# A nanobody against a DUF2283 domain-containing protein

The surface covered by the nanobody consisted mostly of β-strands and their adjoining loops, where tyrosines and small aliphatic side chains lay among acidic ones. It belonged to a DUF2283 domain-containing protein from a marine sediment metagenome.

Target sequence: MIKHVEYDRKANAIYIYFSDKAVAHTKKLDDMRYIDYDSEDAIVGVELLRVNDAVITDNLPNRAEIERALANKGIRAYA

Starting nanobody: EVQLVESGGGLVQAGGSLRLSCVASGIDLSRRMAAWYRQPPGNERDWVATILRAATVYADSVKGRFTVSRDNAKNTLYLQMNSLEPEDTATYYCWDFYHEIWGQGTLVTVSS

Predicted complex (target, then binder):
């Protein structure tokens, strides 16, 4: 469940966070998408870049929830 | 309660370097997007850079010269400024996206 969304329109970047736990490691899906995990491999957050080019949601955790959050910010998403 | 304190500004010659610090209290910057902005004398605040957890995005005017980093143990955000130019003269602020607050700023003056 998404706890908060931070959107910087100047940087064209979004951070979606799922917990308040510390990040232990990060998985890079590609140059525009990163998934942050805690020490127990639970999701902490998702980093999305270049969001004005639309966001690819394939392989993101909680994909439907993230797609709704992006739509609420006016950001296009596709698989 | 929630406070951001910038420091490290000063007078520097063109071509020189400075490192700015932003120390946070009342919030944990390691889990938040944060940004550096600057306000040149007599002008509006301009965006400089934004840092996420793994990624950092820079304004075109500072790319290759400025680097953002953080020290999570000290709850501190840094701005390393190299190859400074007179147009970099400004008061530099850090910004917290969650509480929408600014620090008080630190003045950087770059002389030719």
């Amino acid at each position: 469940m998404i706890k908060h969304v931070e959107y910087d329109r100047k940087a064209n970047a979004i951070y979606i966070y799922f917990s308040d736990k510390a990040v232990a490691h990060t998985k890079k899906l590609d140059d525009m998408r990163y998934i942050d995990y805690d020490s127990e491999d639970a999701i902490v957050g998702v980093e999305l870049l270049r969001v004005n080019d639309a966001v690819i949601t394939d392989n993101l955790p909680n994909r439907a929830e993230i797609e709704r959050a992006l739509a609420n910010k006016g950001i296009r998403a596709y698989a | 309660e929630v406070q951001l304190v910038e420091s490290g500004g000063g007078l520097v010659q063109a071509g020189g370097s400075l490192r700015l610090s932003c120390v946070a209290s009342g919030i944990d910057l390691s889990r938040r997007m944060a940004a550096w902005y600057r306000q040149p004398p007599g002008n509006e605040r301009d965006w400089v850079a934004t840092i996420l957890r793994a990624a950092t995005v820079y304004a075109d005017s500072v790319k290759g010269r400025f680097t953002v980093s953080r020290d999570n143990a000290k709850n501190t955000l840094y701005l390393q400024m190299n190859s400074l130019e007179p147009e970099d003269t400004a008061t530099y602020y850090c910004w917290d996206f969650y509480h929408e607050i600014w620090g008080q700023g630190t003045l950087v003056t770059v002389s030719s």

All structures and binding outcomes were estimated by computation, and none was measured. Residues are numbered sequentially along each chain, without an antibody numbering scheme. Each variant was built on the best design so far and compared with it.

## 1. Positions 52 and 54

The first variant had proline in place of Leu52 and lysine in place of Ala54, both in CDR2. Leu52 had rested against the target's Ala13, Tyr15, Glu47 and Leu49, and Ala54 against Tyr34, with a backbone hydrogen bond to Glu47. For this pair, predicted binding was much lower. Lys54 formed a salt bridge with the target's Asp36, but Pro52 missed Tyr15. The added charge pair probably could not offset poorer packing.

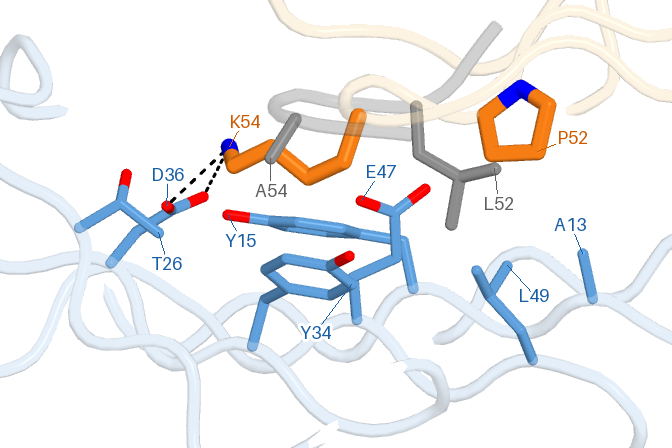
Pro52 and Lys54 near the target's Tyr15, Asp36 and Glu47, with old side chains gray, new ones orange and target residues blue. Each close-up shows one of several predicted models, with close polar atoms joined by dashes; the text follows the consensus of the predictions, so the two can differ.

## 2. Positions 31 and 52

Alanine was put in place of both Arg31 and Leu52. The arginine, in CDR1, had hydrogen-bonded to the target's backbone at Asp20 and Lys21, while the leucine lay over the strands. With these replacements, recognition was predicted to deteriorate sharply. Ala31 only grazed the target's Tyr17, and Ala52 retained only Glu47, suggesting that methyl groups were too short at one or both sites.

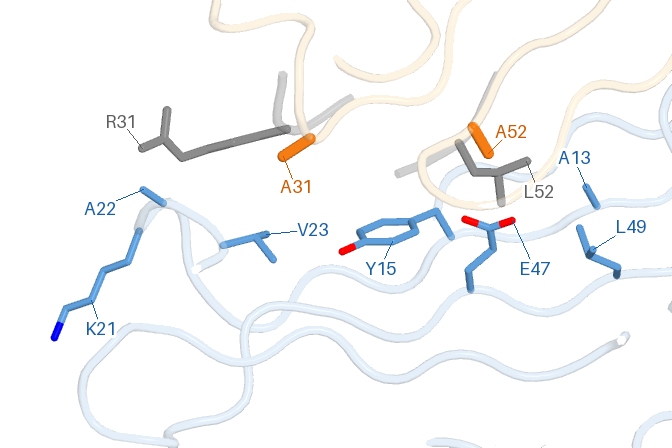
Alanines at 31 and 52 near the target's Tyr15, Lys21 and Glu47.

## 3. Position 99

Aspartate was introduced in place of His99, a CDR3 residue without stable target contact. The target was predicted to be held more tightly, and the replacement was carried forward. Asp99 made no stable contact either, and the small shifts seen in CDR2 did not explain the gain.

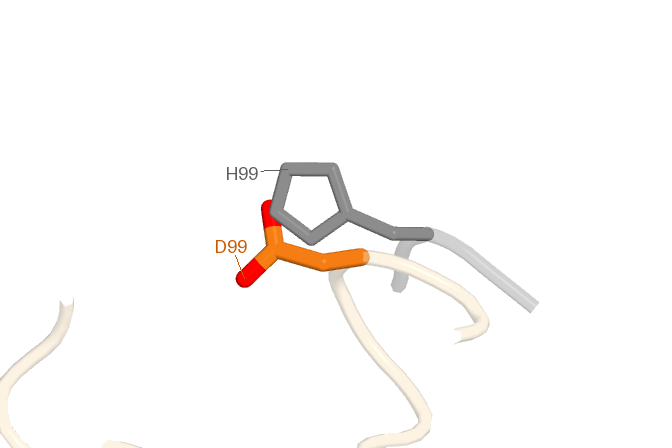
Aspartate in place of His99, with no target residue close enough to be drawn.

## 4. Positions 52, 53 and 54

This variant had valine in place of Leu52, glutamine in place of Arg53 and proline in place of Ala54. Beside the leucine's patch, Arg53 had contacted the target's Tyr15, Val23 and Asp36, and the Ala54 backbone had bonded to Glu47. The variant showed far poorer predicted binding. Val52 missed Ala13 and Leu49, Gln53 made only faint contacts, and both 54 and 55 lost their backbone bonds to Glu47. Proline has no amide hydrogen to donate, which may have contributed.

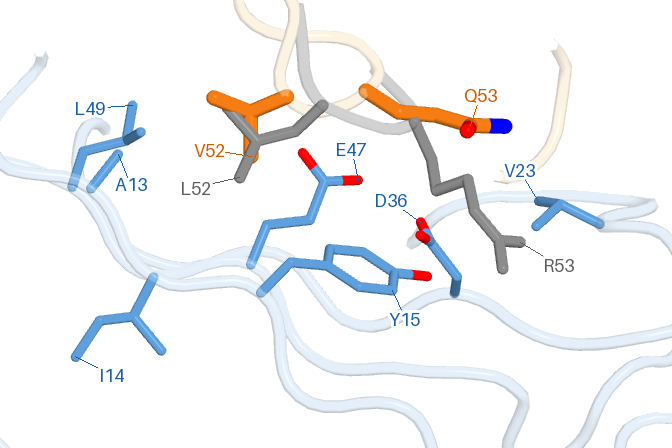
Val52 and Gln53 near the target's Tyr15, Val23 and Glu47.

## 5. Positions 50, 53 and 97

Histidine was used in place of Thr50, phenylalanine in place of Arg53 and tryptophan in place of Phe97. Thr50 of CDR2 had hydrogen-bonded to the target's Asp8, which Phe97 of CDR3 also touched, and Arg53 to Tyr15. The binder bearing these rings was predicted to stick far less well. His50 kept the Asp8 bond, but Phe53 could not bond to Tyr15, and the binder's Leu52 left Ala13. Crowding was a possible cause.

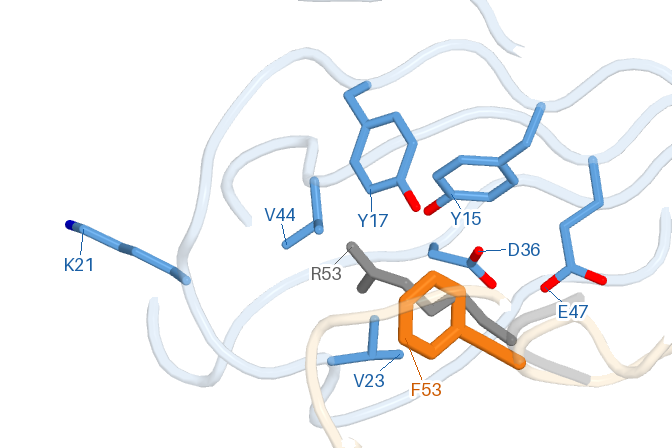
Phenylalanine in place of Arg53, near the target's Tyr15, Val23 and Asp36.

## 6. Positions 32 and 52

Serine was tried in place of Arg32, which had only brushed the target's Tyr17, together with phenylalanine in place of Leu52, which had covered Ala13, Tyr15, Glu47 and Leu49. For this combination, predicted binding was lower. Phe52 kept all four partners and added Ile14, while Ser32 lightly touched Glu6. These contacts offered no clear explanation.

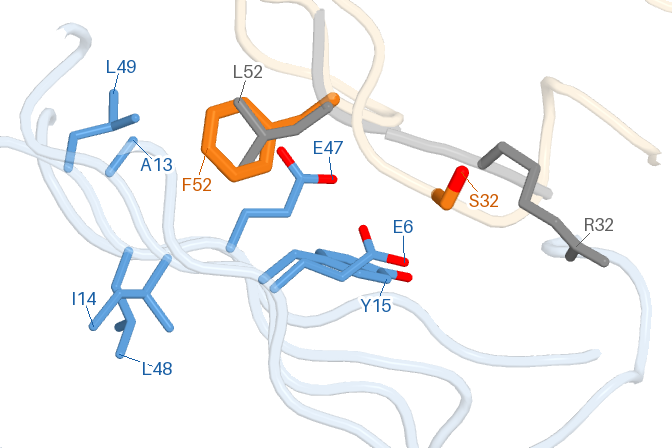
Phe52 and Ser32 near the target's Glu6, Ile14 and Tyr15.

## 7. Positions 53 and 57

Valine stood in place of Arg53 and tyrosine in place of Val57. The arginine had bonded to the target's Tyr15 and lain against Val23 and Asp36; Val57, in CDR2, had touched Ala11. Recognition was expected to deteriorate greatly. Val53 kept the packing without the hydrogen bond, and Tyr57 reached the target's Arg50. The binder's Met33 and Leu52 each lost a partner, perhaps because the bulky ring shifted the nanobody.

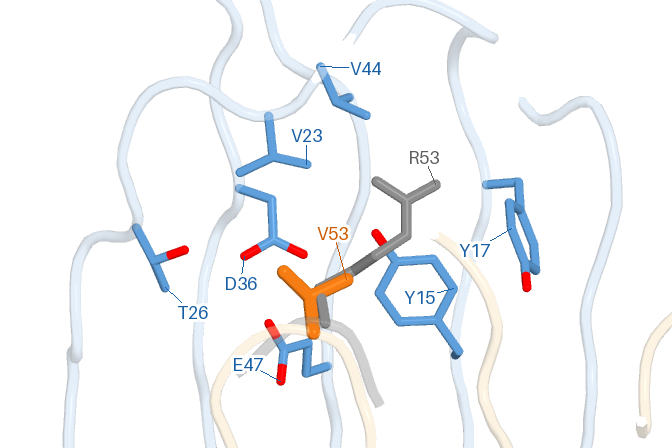
Valine in place of Arg53, near the target's Tyr15, Val23 and Asp36.

## 8. Positions 53 and 98

Valine in place of Arg53, beside the target's Tyr15, Val23 and Asp36, was next paired with tryptophan in place of Tyr98, a CDR3 residue touching His4. A tighter hold on the target was predicted, and both replacements were kept. Val53 made a backbone bond to Glu47, and the larger ring of Trp98 spanned His4 and Tyr17. Valine was evidently acceptable at 53, which cast suspicion on Tyr57 in the preceding variant, although the tryptophan might have masked a cost.

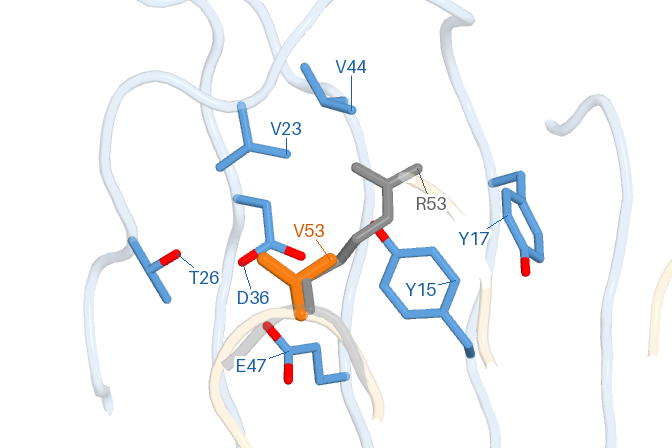
Val53 among the target's Tyr15, Val23, Asp36 and Glu47.

## 9. Positions 32, 97 and 100

This variant had histidine in place of Arg32, asparagine in place of Phe97 and glutamine in place of Glu100. Phe97 had lain against the target's Glu6 and Asp8, Arg32 had skimmed Tyr17, and Glu100 of CDR3 had no lasting contact. The variant showed better predicted binding, and all three were carried forward. Asn97 and the backbone of the binder's Met33 now hydrogen-bonded to Glu6, while His32 and Gln100 made little or no contact. An amide plausibly suited this acidic patch better than a nonpolar ring, though its effect was not isolated.

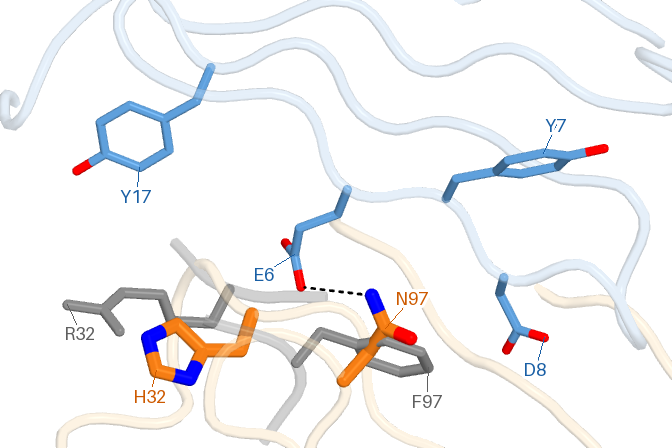
Asn97 and His32 near the target's Glu6, Asp8 and Tyr17.

## 10. Positions 31 and 52

Asparagine was put in place of Arg31 and tyrosine in place of Leu52. Arg31 had by now bonded to the target's Tyr15 and the backbone of Ser19, Lys21 and Val44, and Leu52 still had its four partners. This binder was predicted to stick much less well than the best design so far. Asn31 bonded only to Tyr17 and Lys21, Tyr52 lost Tyr15, and Val53 lost its bond to Glu47. The tyrosine may have displaced CDR2.

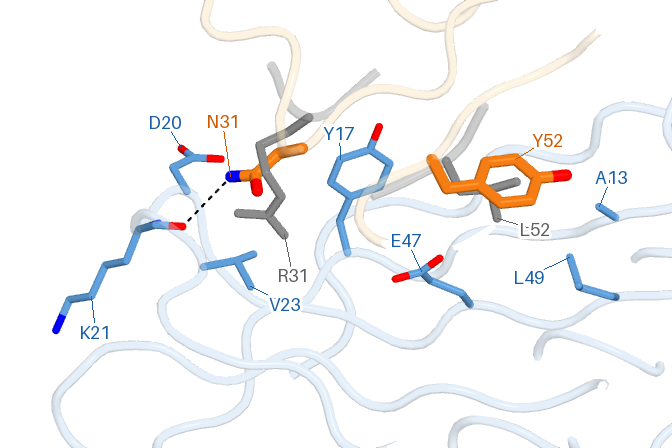
Asn31 and Tyr52 near the target's Tyr17, Lys21 and Glu47.

## 11. Positions 31, 57 and 98

The replacements were tryptophan in place of Arg31, glycine in place of Val57 and histidine in place of Trp98. They removed the arginine's hydrogen-bond network, the valine's contact with the target's Ala11, and the indole lying on His4, Glu6 and Tyr17. Predicted binding was about steady, and the variant was not adopted. Trp31 had no stable contact and Gly57 almost none, but His98 hydrogen-bonded to Glu6 and Tyr17. Either the arginine mattered less than its contacts implied, or the new bonds compensated.

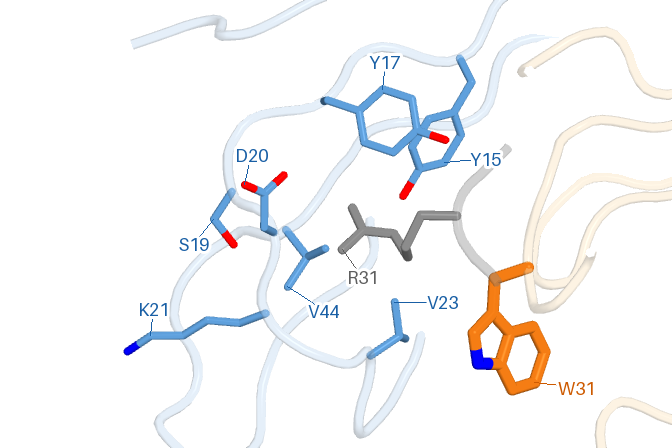
Tryptophan in place of Arg31, with the target's Tyr15, Ser19, Lys21 and Val44.

## 12. Positions 33, 52 and 97

Isoleucine was used in place of Met33, methionine in place of Leu52 and phenylalanine in place of Asn97. Met33 of CDR1 had stretched across the target's Glu6, Asp8, Ala13 and Tyr15, sharing the last two with Leu52, and Asn97 had bonded to Glu6. Recognition was predicted to deteriorate. Of methionine's partners, Ile33 kept only Glu6; Met52 missed Ala13, and Phe97 lacked the hydrogen bond. Both thinner packing and the lost bond could have contributed.

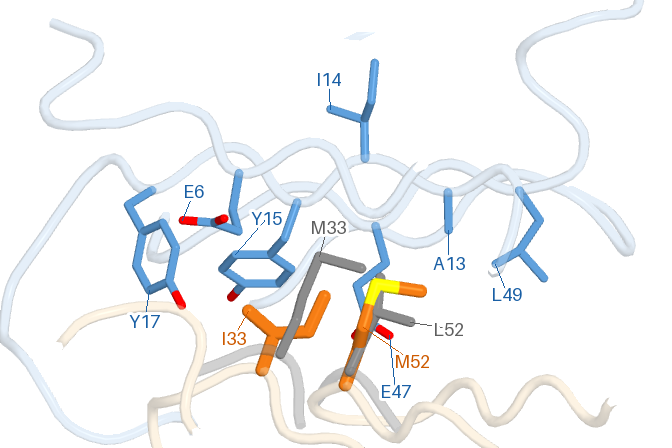
Met52 and Ile33 near the target's Glu6, Ala13 and Tyr15.

## 13. Positions 35, 54 and 97

This variant had arginine in place of Ala35, lysine in place of Ala54 and phenylalanine in place of Asn97. Ala35 of CDR1 had scarcely reached the target's Asp8, Ala54 had touched Thr26, Tyr34 and Glu47, and Asn97 had bonded to Glu6. The target was predicted to be held more weakly. Arg35 formed a salt bridge with Asp8, and Lys54 kept alanine's contacts. The added charges apparently did not offset the losses, which again included the bond from 97 to Glu6.

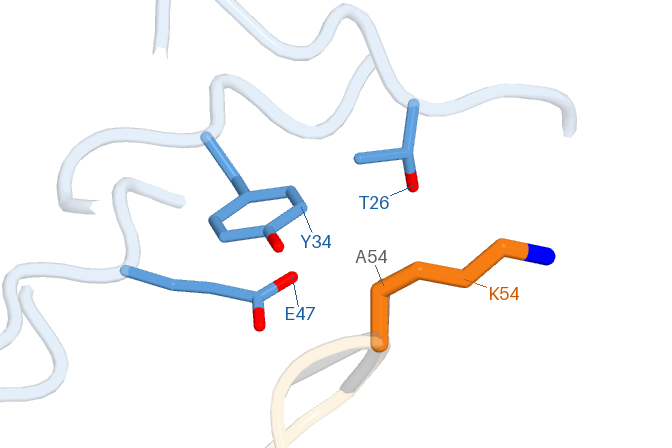
Lysine in place of Ala54, near the target's Thr26, Tyr34 and Glu47.

## 14. Positions 50 and 98

Tyrosine was tried in place of Thr50, a partner of the target's Asp8 and Ala11, with serine in place of Trp98, which had covered His4, Glu6 and Tyr17. The variant showed much poorer predicted binding. Tyr50 still bonded to Asp8, but Ser98 only grazed Glu6. Lost ring packing at 98, excess bulk at 50, or both may have been responsible.

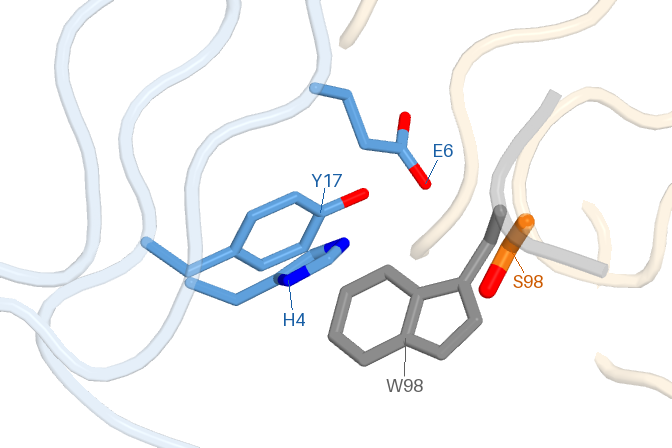
Serine in place of Trp98, near the target's His4, Glu6 and Tyr17.

## 15. Position 52

The sole replacement was arginine in place of Leu52, which had sat among the target's Ala13, Tyr15, Glu47 and Leu49. The binder bearing it was predicted to stick far less well. Arg52 formed a salt bridge with Glu6 and kept only Tyr15 of the original partners. This isolated change suggested that filling the largely nonpolar patch was worth more than a charge pair.

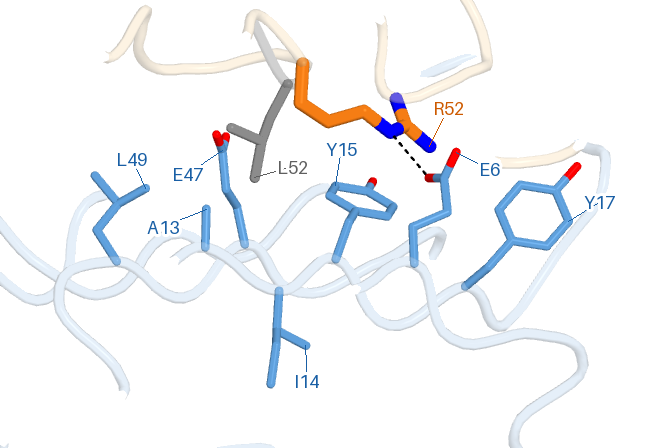
Arginine in place of Leu52, with the target's Glu6, Ala13, Tyr15 and Leu49.

## 16. Positions 57 and 97

Methionine was put in place of Val57, which had touched the target's Ala11, and histidine in place of Asn97, which had bonded to Glu6. For this pair, predicted binding was lower. Met57 added Leu49, and His97 bonded to Asp8 instead of Glu6. The binder's Leu52 left Ala13 and its Arg31 lost the Tyr15 bond, so the larger side chains may have disturbed the fit.

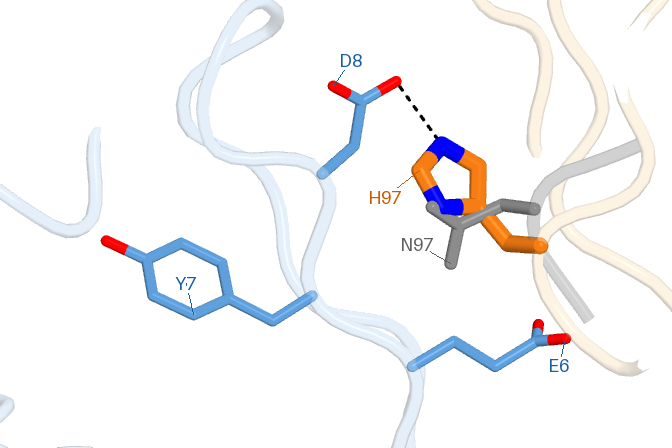
Histidine in place of Asn97, near the target's Glu6, Tyr7 and Asp8.

## 17. Positions 50, 52 and 54

This variant had valine in place of Thr50, threonine in place of Leu52 and leucine in place of Ala54. The original residues had respectively bonded to the target's Asp8, covered the patch around Ala13, and touched Thr26 and Tyr34. Recognition was expected to deteriorate markedly. Leu54 preserved its contacts, but Val50 had no hydroxyl for Asp8, and Thr52 met only Glu47, with a hydrogen bond. Those two positions were the likelier causes.

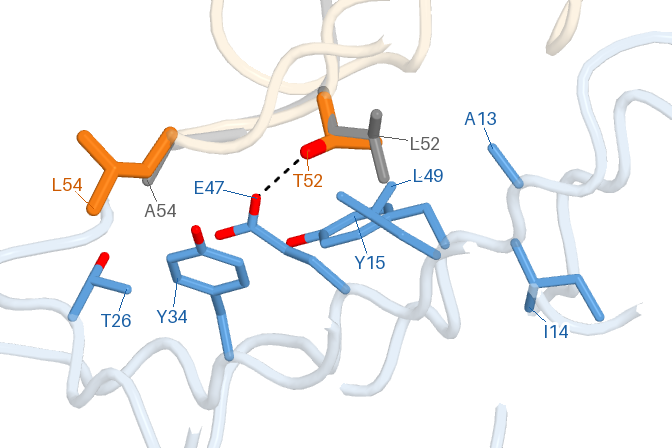
Thr52 and Leu54 near the target's Tyr15, Tyr34 and Glu47.

## 18. Positions 35 and 52

Threonine was introduced in place of Ala35, at the margin of the target's Asp8, and serine in place of Leu52, over Ala13, Tyr15, Glu47 and Leu49. A much weaker hold was predicted. Thr35 took over the Asp8 bond from the binder's Thr50, and Ser52 contacted only Glu47. As with threonine, a hydrogen bond from 52 seemed a poor exchange for leucine's packing.

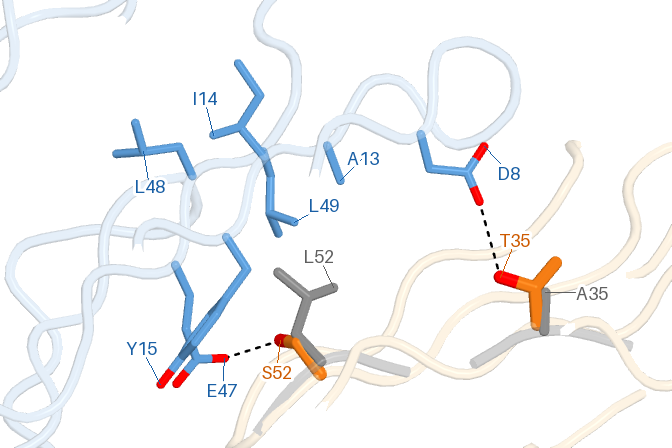
Ser52 and Thr35 near the target's Asp8, Tyr15 and Glu47.

## 19. Positions 31, 33 and 50

Serine was used in place of both Arg31 and Thr50, with tyrosine in place of Met33. Arg31 had bonded to the target's Tyr15 and backbone, Met33 had spanned Glu6, Asp8, Ala13 and Tyr15, and Thr50 had met Asp8 and Ala11. The variant showed far poorer predicted binding. Ser31 touched only Val23, and Tyr33 and Ser50 bonded to Asp8 but lost Ala13 and Ala11, respectively. The binder's Trp98 also left Glu6, so the damage was probably distributed.

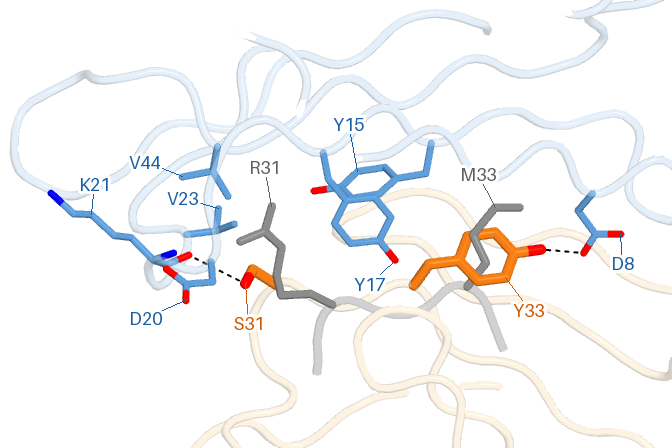
Ser31 and Tyr33 near the target's Asp8, Tyr15 and Val23.

## What the predictions favored

The best design overall was variant 9, which carried His32, Val53, Asn97, Trp98, Asp99 and Gln100. Its interface was modelled with confidence, and its predicted binding was far better than that of the starting nanobody.

Final sequence: EVQLVESGGGLVQAGGSLRLSCVASGIDLSRHMAAWYRQPPGNERDWVATILVAATVYADSVKGRFTVSRDNAKNTLYLQMNSLEPEDTATYYCWDNWDQIWGQGTLVTVSS

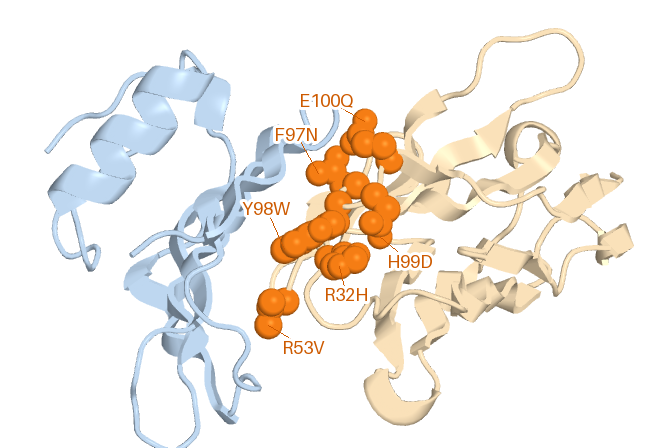
The whole final complex, with the target pale blue, the binder pale orange and side chains that differ from the start as orange spheres.

The predictions most clearly favored leucine at binder position 52, against the target's Ala13, Tyr15, Glu47 and Leu49. Every variant replacing it fared worse, least severely those with phenylalanine or methionine, although only arginine was tested alone. Beside it, Val53, Ala54 and Ala55 provided compact packing and backbone hydrogen bonds to Glu47.

Around the target's Glu6 and Asp8, the favored arrangement was a flexible methionine at binder position 33, a small hydroxyl-bearing threonine at 50 and an amide at 97. Position 98 appeared to need a ring reaching the target's Tyr17, either tryptophan or possibly histidine. The binder's Trp47 and Val57 covered the target's Ala11. Arg31 made many bonds but was dispensable in one combination, and the benefit of Asp99 remained unexplained.

Mostly on the evidence of combined replacements, the predictions argued against proline in CDR2, bulky residues at 50 or 57, and small or charged residues at 52. New salt bridges to this acidic surface did not rescue any variant in which a replacement introduced one.